Substitutions in a minibinder directed at an HTH lysR-type domain-containing protein

The site on this target, an HTH lysR-type domain-containing protein from Alphaproteobacteria, posed a mixed chemical problem: a strand with available backbone hydrogen-bonding groups lay beside a helix bearing both aliphatic and positively charged side chains. The binder was a 63-residue miniprotein. All structures and binding outcomes described here were computed, and none was measured.

Target sequence: MDLRQLRYFTAIVEQGSFSKAATKLRVAQPALSQHLRHMEDELGVALLHRGTRGVLPTEAGERLLLRARAILAEFAELRDSVRGEAAAPGGEVRIGLPGTVSEQFSVPLIQAARERYPAVRIRIAEAMSGFVLDWLRRGEVDLAVIYAISDPKGLGIHHILTEELCLFGPPALDAVKTPPGGTVTLAEAAAVDLILPGIGHGLRDQIDEAAAGVGATIQPAIEIESYTQIKRLAERGLGYGILPRMAVRAQEKAGLFQTWRIEQPSLYRKVYLAYSTERPMPAAARAIGQLSWEILRGLVSDESWTATLGEDGDPPALYG

Starting binder sequence: RLRYFLRPDDGVTDDEFDELLDQVFDYPDRKGFDRGPYRDETFELEVEDGLTMRVRVIAEPDN

Backbone model:
């Protein structure tokens, strides 16, 4: 078993198809299949199986994939270290982002990376924060931006910024007596007709917990899981929502929504930059991590992103 | 008083969702919900291609 076979195996899993992997690797598909069978024969276990959505790793294949990515990364780092630190970073960097983060961050990142690291190719993958975290743990991305952290084991995690949640609704509704742009208590927000996700959604659970702390009960007039559909229902005058102000900024600027700050208590969401501490970080990933940290914090500092800066200093693994 | 729980099928578009909303919010009047102290009804609304939205409506008395 050798580095070429590890690259072949990794490509098959990432493409979900022997034919797509063969095309990307520019090898004949029968040769690719033969290399995989040779690996399975040598290891004495199956590494892949046919799932409902294409080719998937077995449990043994998952273990190999994690280790194969680490070995390939270390080999690339070896080559970079021999050429010296003056060599420009290059290669592919994969970064996982929640969609709301990607909307504000992806274009600035790509523009800055083209100027400062022209040999680096960035791949952005978008999903909900929980999936992004899972991708990071599996080595499917090199860097991630995430919201919630239940288990920090094996990760470097650094607080970039904090967003405040706000109450919002269309101008046609008049259930909030405080003028738009003013402040309401959480108890006051709980008393209007709310449109929120159901119990078990992270946003809903945070709001419920905070409301219980001040003796208020959240009982939404409408429950629906999609933030897009929450905003559409609010536009139709069917209720108010609670989201980060950045999530409704476009509608607010267009005059479709008015917003209020919430206090007693205020509601906050922390945003983190994360990376694995269980695998070597390639030089290109380190460079993009530094750039990402600087850009995200810069967007807060220049008020392009409505938030406050996080309290953590520069991440040691990126700058040390 | 009235609480709605909306669950559209995967694949229902935003335009299809909007088209169903009048039916959702007209339902309590059509069924006379204001005539009783408590109602809890679940139904499905269909778009053209067999996709649905499941709706639950609860009417609770004022206290």
């Amino acid at each position: 078993m050798d580095l070429r076979q590890l690259r072949y195996f990794t490509a098959i899993v990432e493409q979900g198809s022997f034919s797509k992997a063969a095309t990307k690797l520019r090898v004949a598909q029968p040769a690719l299949s033969q290399h995989l069978r040779h690996m399975e024969d040598e290891l004495g276990v199956a590494l892949l199986h046919r799932g409902t959505r294409g080719v998937l790793p077995t449990e043994a294949g998952e273990r190999l994939l994690l280790r194969a990515r680490a070995i390939l990364a270390e080999f690339a780092e070896l080559r970079d270290s021999v050429r010296g630190e003056a060599a420009a970073p290059g290669g592919e960097v994969r970064i996982g982002l929640p969609g709301t983060v990607s909307e504000q961050f992806s274009v600035p990142l790509i523009q800055a990376a083209r100027e400062r690291y022209p040999a680096v190719r960035i791949r952005i993958a978008e999903a909900m924060s929980g999936f992004v975290l899972d991708w990071l743990r599996r080595g499917e991305v090199d860097l991630a931006v995430i919201y919630a952290i239940s288990d920090p084991k094996g990760l470097g995690i650094h607080h970039i910024l904090t967003e405040e949640l706000c109450l919002f609704g269309p101008p046609a509704l008049d259930a909030v007596k405080t003028p738009p742009g003013g402040t309401v208590t959480l108890a006051e927000a709980a008393a209007v007709d709310l449109i929120l996700p159901g119990i078990g959604h992270g946003l809903r659970d945070q709001i419920d917990e905070a409301a219980a702390g001040v003796g208020a009960t959240i009982q939404p007039a409408i429950e629906i899981e999609s933030y897009t559909q929450i905003k559409r229902l609010a536009e139709r005058g069917l209720g108010y929502g609670i989201l980060p102000r950045m999530a409704v900024r476009a509608q607010e600027k267009a005059g479709l929504f008015q917003t209020w700050r919430i206090e007693q208590p205020s509601l906050y969401r922390k945003v983190y930059l994360a990376y694995s501490t269980e695998r070597p970080m390639p030089a290109a990933a380190r460079a993009i991590g530094q750039l990402s940290w600087e850009i995200l914090r810069g967007l807060v500092s220049d008020e392009s992103w409505t938030a406050t800066l996080g309290e953590d200093g520069d991440p040691p693994a990126l700058y040390g | 008083r009235l609480r709605y729980f909306l669950r559209p099928d995967d694949g229902v578009t935003d335009d299809e969702f909007d088209e169903l909303l009048d039916q959702v919010f007209d339902y309590p009047d059509r069924k006379g919900f204001d005539r009783g102290p408590y109602r809890d009804e679940t139904f499905e609304l269909e778009v053209e291609d067999g996709l649905t939205m499941r709706v639950r409506v609860i009417a609770e008395p004022d206290n």

In the starting model, the binder's first strand paired with the target backbone at Ala221 and Glu223. Its first helix covered the adjacent nonpolar surface, and binder Asp18 and Asp22 formed salt bridges with target Arg232 and Arg236, respectively.

The first mutant combined p.Leu21Ile and p.Phe25Leu in that helix, where Leu21 had rested against target Leu233 and Arg236, and Phe25 against target Ile222, Leu233 and Leu238. Through these substitutions, predicted affinity rose, and both entered the working design. Ile21 kept the same partners, whereas Leu25 retained only Leu238. The aliphatic pair may have fitted more comfortably, but the contacts did not explain the gain, and neither change was tested alone.

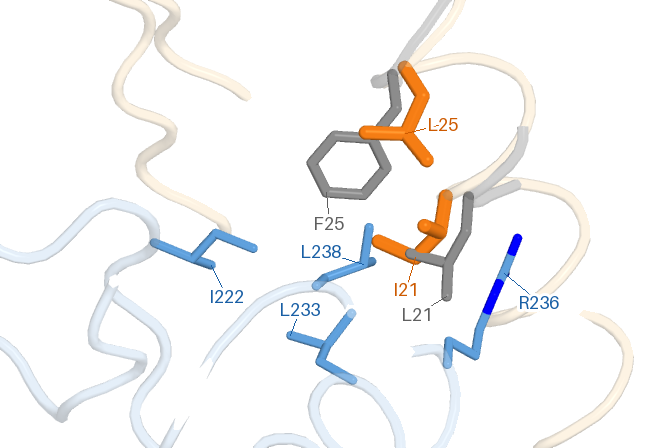
Close-up of p.Leu21Ile and p.Phe25Leu, with old side chains in gray, new ones in orange, and target Ile222, Leu233, Arg236 and Leu238 in blue. These views use one predicted model apiece and draw its polar contacts as dashes; a bond that most other predictions lack is treated as absent in the text.

The substitution p.Asp29Glu lengthened a first-helix residue that had no stable contact with the target. With it, the binder was predicted to bind much as before, and the working design was unchanged. Glu29 also found no partner, which probably explained the indifference.

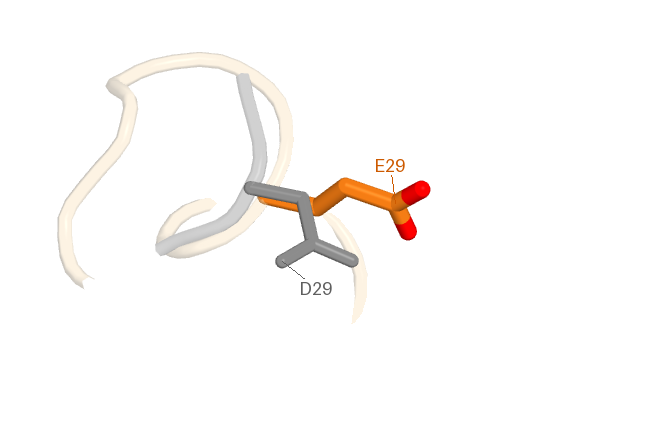
Close-up of p.Asp29Glu, with no target residue near enough to be drawn.

In the second strand, p.Val47Ala trimmed another residue without a persistent target contact. Computed binding strength seemed higher than for the working design, and Ala47 was carried forward. The alanine did not engage the target either, so any benefit was presumably indirect, perhaps arising within the binder's own fold.

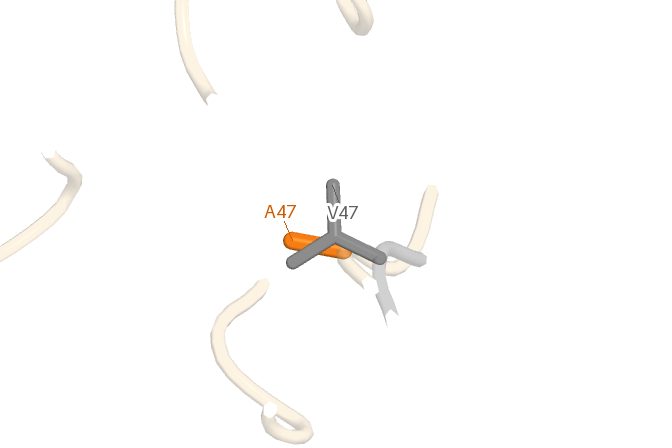
Close-up of p.Val47Ala, with no target residue within drawing range.

The pair p.Phe17Gln and p.Ile21Gln placed amides on the binder helix. Phe17 had lain against target Ile224, Gln229, Arg232 and Leu233, and Ile21 against target Leu233 and Arg236. Once the binder was so modified, its predicted affinity fell steeply, and the pair was discarded. The mutant could not be placed reliably on the target. Burying polar amides against aliphatic side chains was probably costly, although each position's share remained unknown.

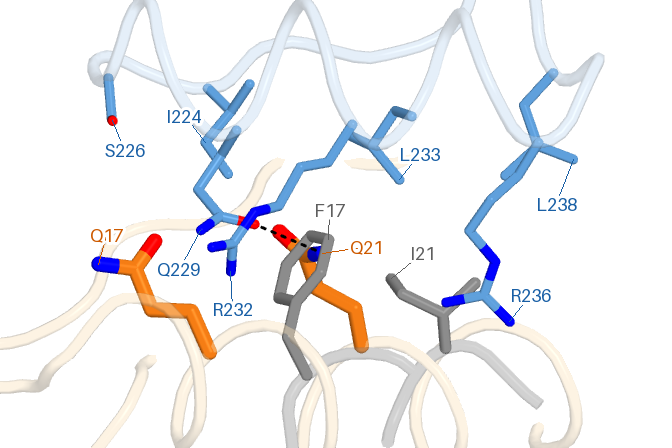
Close-up of p.Phe17Gln and p.Ile21Gln, with target residues including Ile224, Gln229, Arg232, Leu233 and Arg236.

The next mutant carried p.Leu6Met in the first strand and p.Leu25Val in the helix. Leu6 had contacted target Ile222 and Ile224 while pairing with the Glu223 backbone, and Leu25 had touched target Leu238. With these changes, the binder was expected to bind less avidly, and neither was kept. Met6 preserved the leucine's contacts and added target Leu233, and Val25 still met Leu238. However, binder Asp14 lost its packing and salt bridge with target Arg232, and binder Asp18 lost its backbone hydrogen bond to target Arg236, suggesting that the helix had shifted.

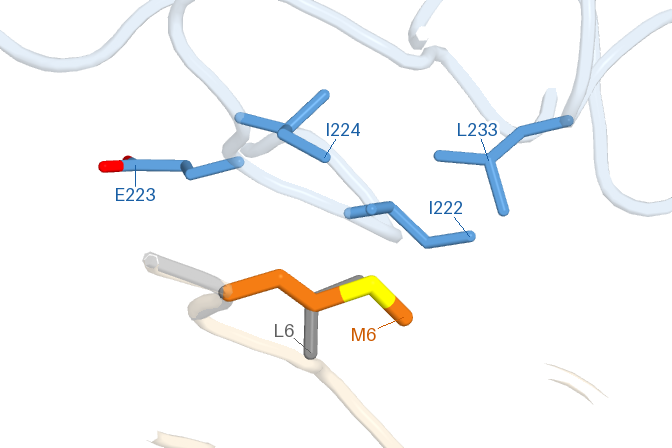
Close-up of p.Leu6Met with target Ile222, Glu223, Ile224 and Leu233.

The substitution p.Asp29Glu then recurred, now alongside Ala47, with Asp29 still lacking a steady partner. Modelled binding strength seemed level with that of the working design, which retained aspartate. Glu29 again made no lasting target contact, consistent with a position outside the interface.

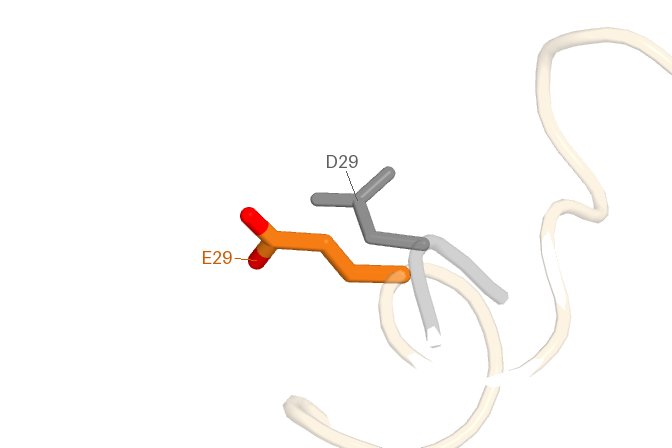
Close-up of p.Asp29Glu, with no target residue close enough to appear.

In the first strand, p.Tyr4Asn was combined with p.Leu6Asn. Tyr4 had paired with the backbone of target Ala221 and Glu223 and leaned on Ile222, while Leu6 had paired with Glu223 and covered Ile222 and Ile224. Through these substitutions, predicted affinity dropped sharply, and both were rejected. No dependable binding arrangement emerged. Asparagine is short, polar and a poor strand former, so both packing and pairing may have suffered.

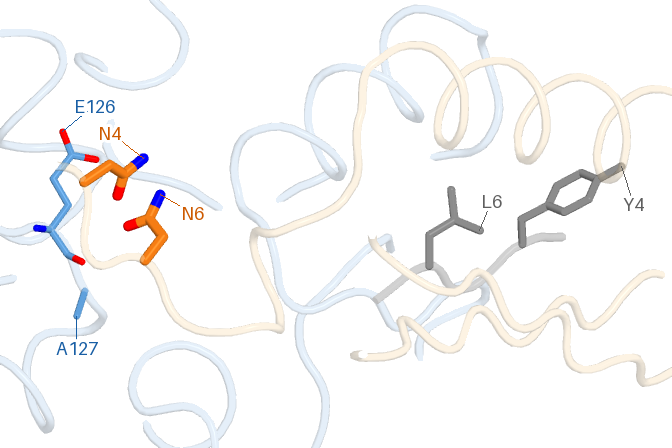
Close-up of p.Tyr4Asn and p.Leu6Asn, with the earlier binder superimposed on the mutant's pose and target Glu126 and Ala127 drawn.

The same strand received p.Arg3Pro and p.Tyr4Asp. Arg3 had touched target Gln219 and hydrogen-bonded to the Pro220 backbone, and Tyr4 had engaged target Ala221 through Glu223. With this pair, the binder was expected to bind far less avidly, and the working design stood. The mutant's position on the target was uncertain. Proline lacks a backbone amide hydrogen and aspartate is ill suited to strands, so either could have disturbed the pairing.

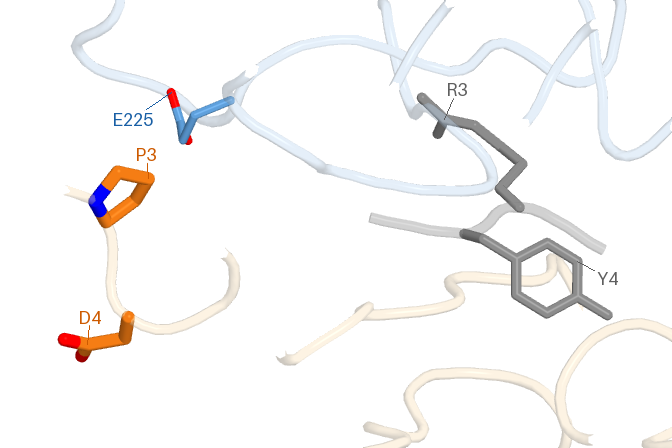
Close-up of p.Arg3Pro and p.Tyr4Asp, with the earlier binder superimposed on the mutant's pose and target Glu225 drawn.

Next, p.Leu6Asn alone replaced the strand leucine that had covered target Ile222 and Ile224 and paired with Glu223. Predicted binding strength seemed far lower than for the working design, and leucine was retained. No trustworthy complex was obtained. This single change thus sufficed to undo the modelled interface, probably because the target isoleucines needed a nonpolar partner.

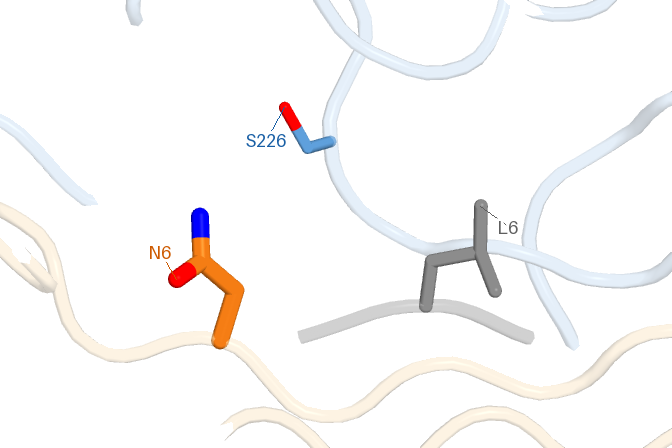
Close-up of p.Leu6Asn, with the earlier binder superimposed on the mutant's pose and target Ser226 drawn.

The substitutions p.Tyr4Glu and p.Ile21Trp altered strand and helix together. Tyr4 had run alongside target Ala221 through Glu223, and Ile21 had met target Leu233 and Arg236. With the binder modified in this way, computed affinity fell greatly, and neither change was adopted. The prediction settled on no credible placement. A charge beside target Ile222, a bulky indole beside target Leu233, or both might have been responsible.

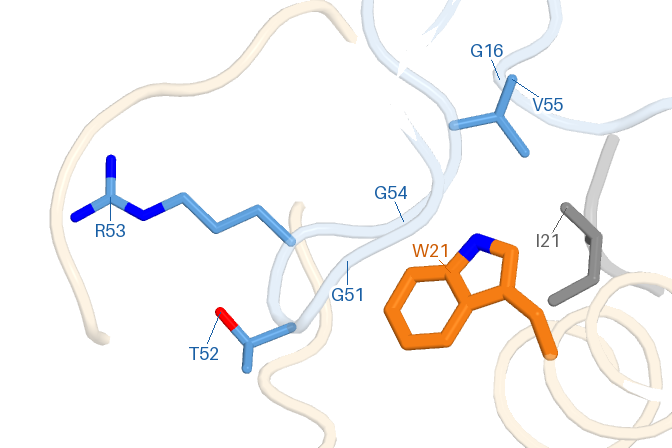
Close-up of p.Ile21Trp, with the earlier binder superimposed on the mutant's pose and target Gly16 and Gly51 through Val55 drawn.

In the helix, p.Asp14Glu extended a residue that had lain against target Arg232 and formed a salt bridge with it. According to the prediction, this binder might well bind just as before, and Asp14 stayed. Glu14 kept both interactions but approached the like-charged target Glu235, while binder Arg1 gained a salt bridge with target Asp193. The conserved charge probably sufficed, and the other effects may have offset each other.

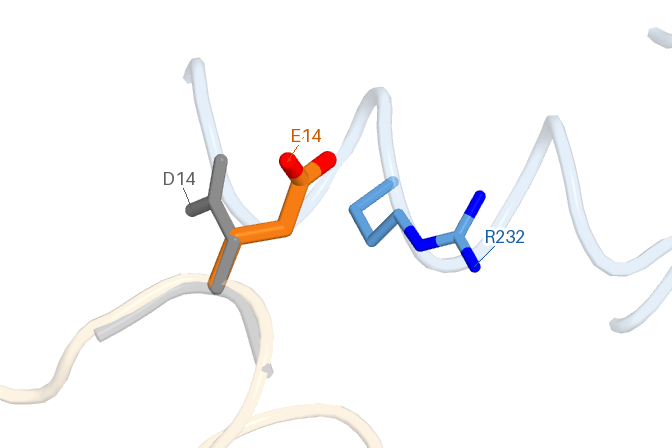
Close-up of p.Asp14Glu with target Arg232.

Charges were reversed by p.Arg3Asp in the first strand and p.Glu60Arg in a loop. Arg3 had contacted target Gln219 and the Pro220 backbone, whereas Glu60 had only grazed Gln219. Computed binding strength seemed lower than for the working design, and the pair was dropped. Asp3 merely skimmed target Gln219, Pro220 and Ala221, and Arg60 remained marginal. Loss of the packing and hydrogen bond of Arg3 was a plausible cause, though it was not isolated.

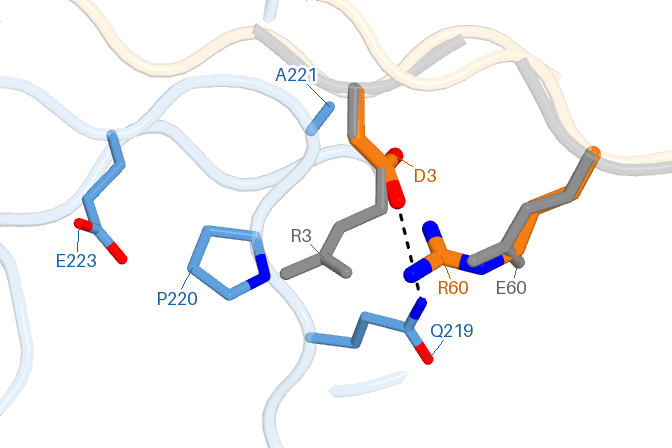
Close-up of p.Arg3Asp and p.Glu60Arg with target Gln219, Pro220, Ala221 and Glu223.

The substitution p.Pro8Gln replaced a first-strand proline that had sat against target Ile224. Through this change, predicted affinity fell, so proline was kept. Gln8 only brushed target Ile224 and Gln229, suggesting that the compact nonpolar ring suited this surface better than a flexible amide.

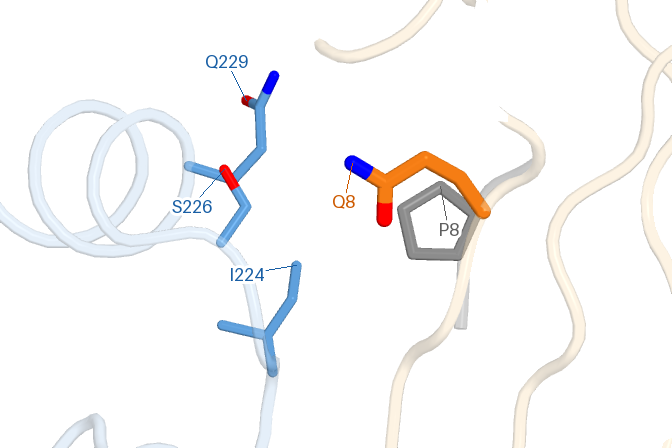
Close-up of p.Pro8Gln with target Ile224, Ser226 and Gln229.

The substitution p.Pro28Val replaced a first-helix proline that had no sustained target contact. With it, the binder was expected to bind more avidly, and Val28 joined the working design. Valine made no stable target contact either. Restoring a backbone amide hydrogen may have steadied the helix that carried the interface residues.

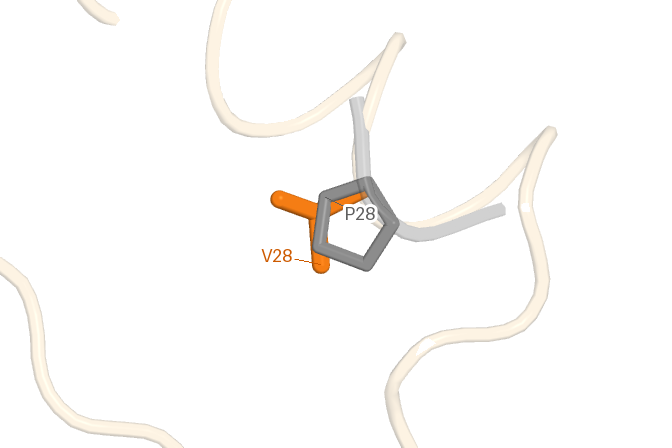
Close-up of p.Pro28Val, with no target residue near enough to be shown.

In the first strand, p.Leu2Tyr accompanied p.Arg3Lys. Leu2 had only grazed target Ala221, and Arg3 at this stage simply rested on target Gln219. Predicted binding strength seemed far lower than for the working design, and both were rejected. Tyr2 remained peripheral, Lys3 made only glancing contact with target Gln219 through Ala221, and binder Leu25 lost contact with target Leu238. The binder may have been seated differently, but these modest changes did not fully explain so large a decline.

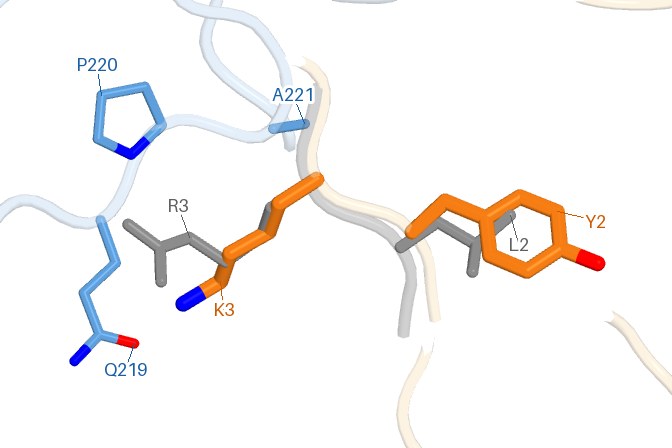
Close-up of p.Leu2Tyr and p.Arg3Lys with target Gln219, Pro220 and Ala221.

The best design overall carried p.Leu21Ile, p.Phe25Leu, p.Pro28Val and p.Val47Ala. It was predicted to bind far better than the starting binder, through a confidently modelled interface.

Final binder sequence: RLRYFLRPDDGVTDDEFDELIDQVLDYVDRKGFDRGPYRDETFELEAEDGLTMRVRVIAEPDN

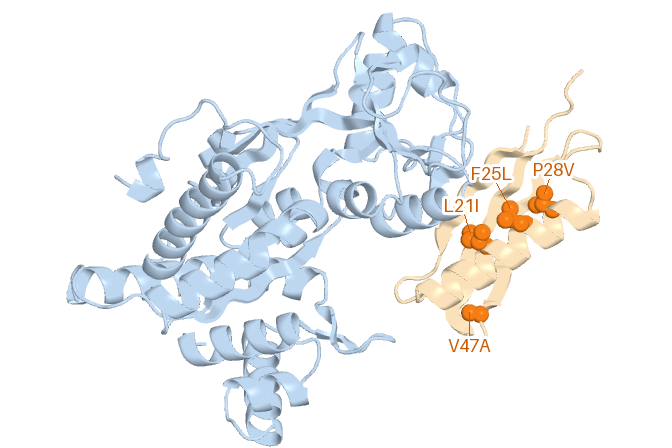
The whole final complex, with the target in pale blue, the binder in pale orange, and side chains that differ from the start as orange spheres.

The predictions favored a binder strand that paired through Tyr4 and Leu6 with the backbone of target Ala221 and Glu223, supported by Arg3 against target Gln219 and Phe5 against Glu223. They also favored largely nonpolar side chains (binder Tyr4, Leu6, Pro8, Phe17, Ile21 and Leu25) over target Ile222, Ile224, Leu233 and Leu238. Acidic residues at binder positions 14, 18 and 22 complemented target Arg232 and Arg236, although the need for those charges was never tested. Away from the interface, Val28 and Ala47 were preferred. The clearest changes to avoid were polar amides at binder positions 6 and 8, each disfavored on its own. Replacement of Arg3 or Tyr4, glutamine at positions 17 and 21, tryptophan at 21, and Met6 with Val25 were also disfavored, but were examined only within double mutants.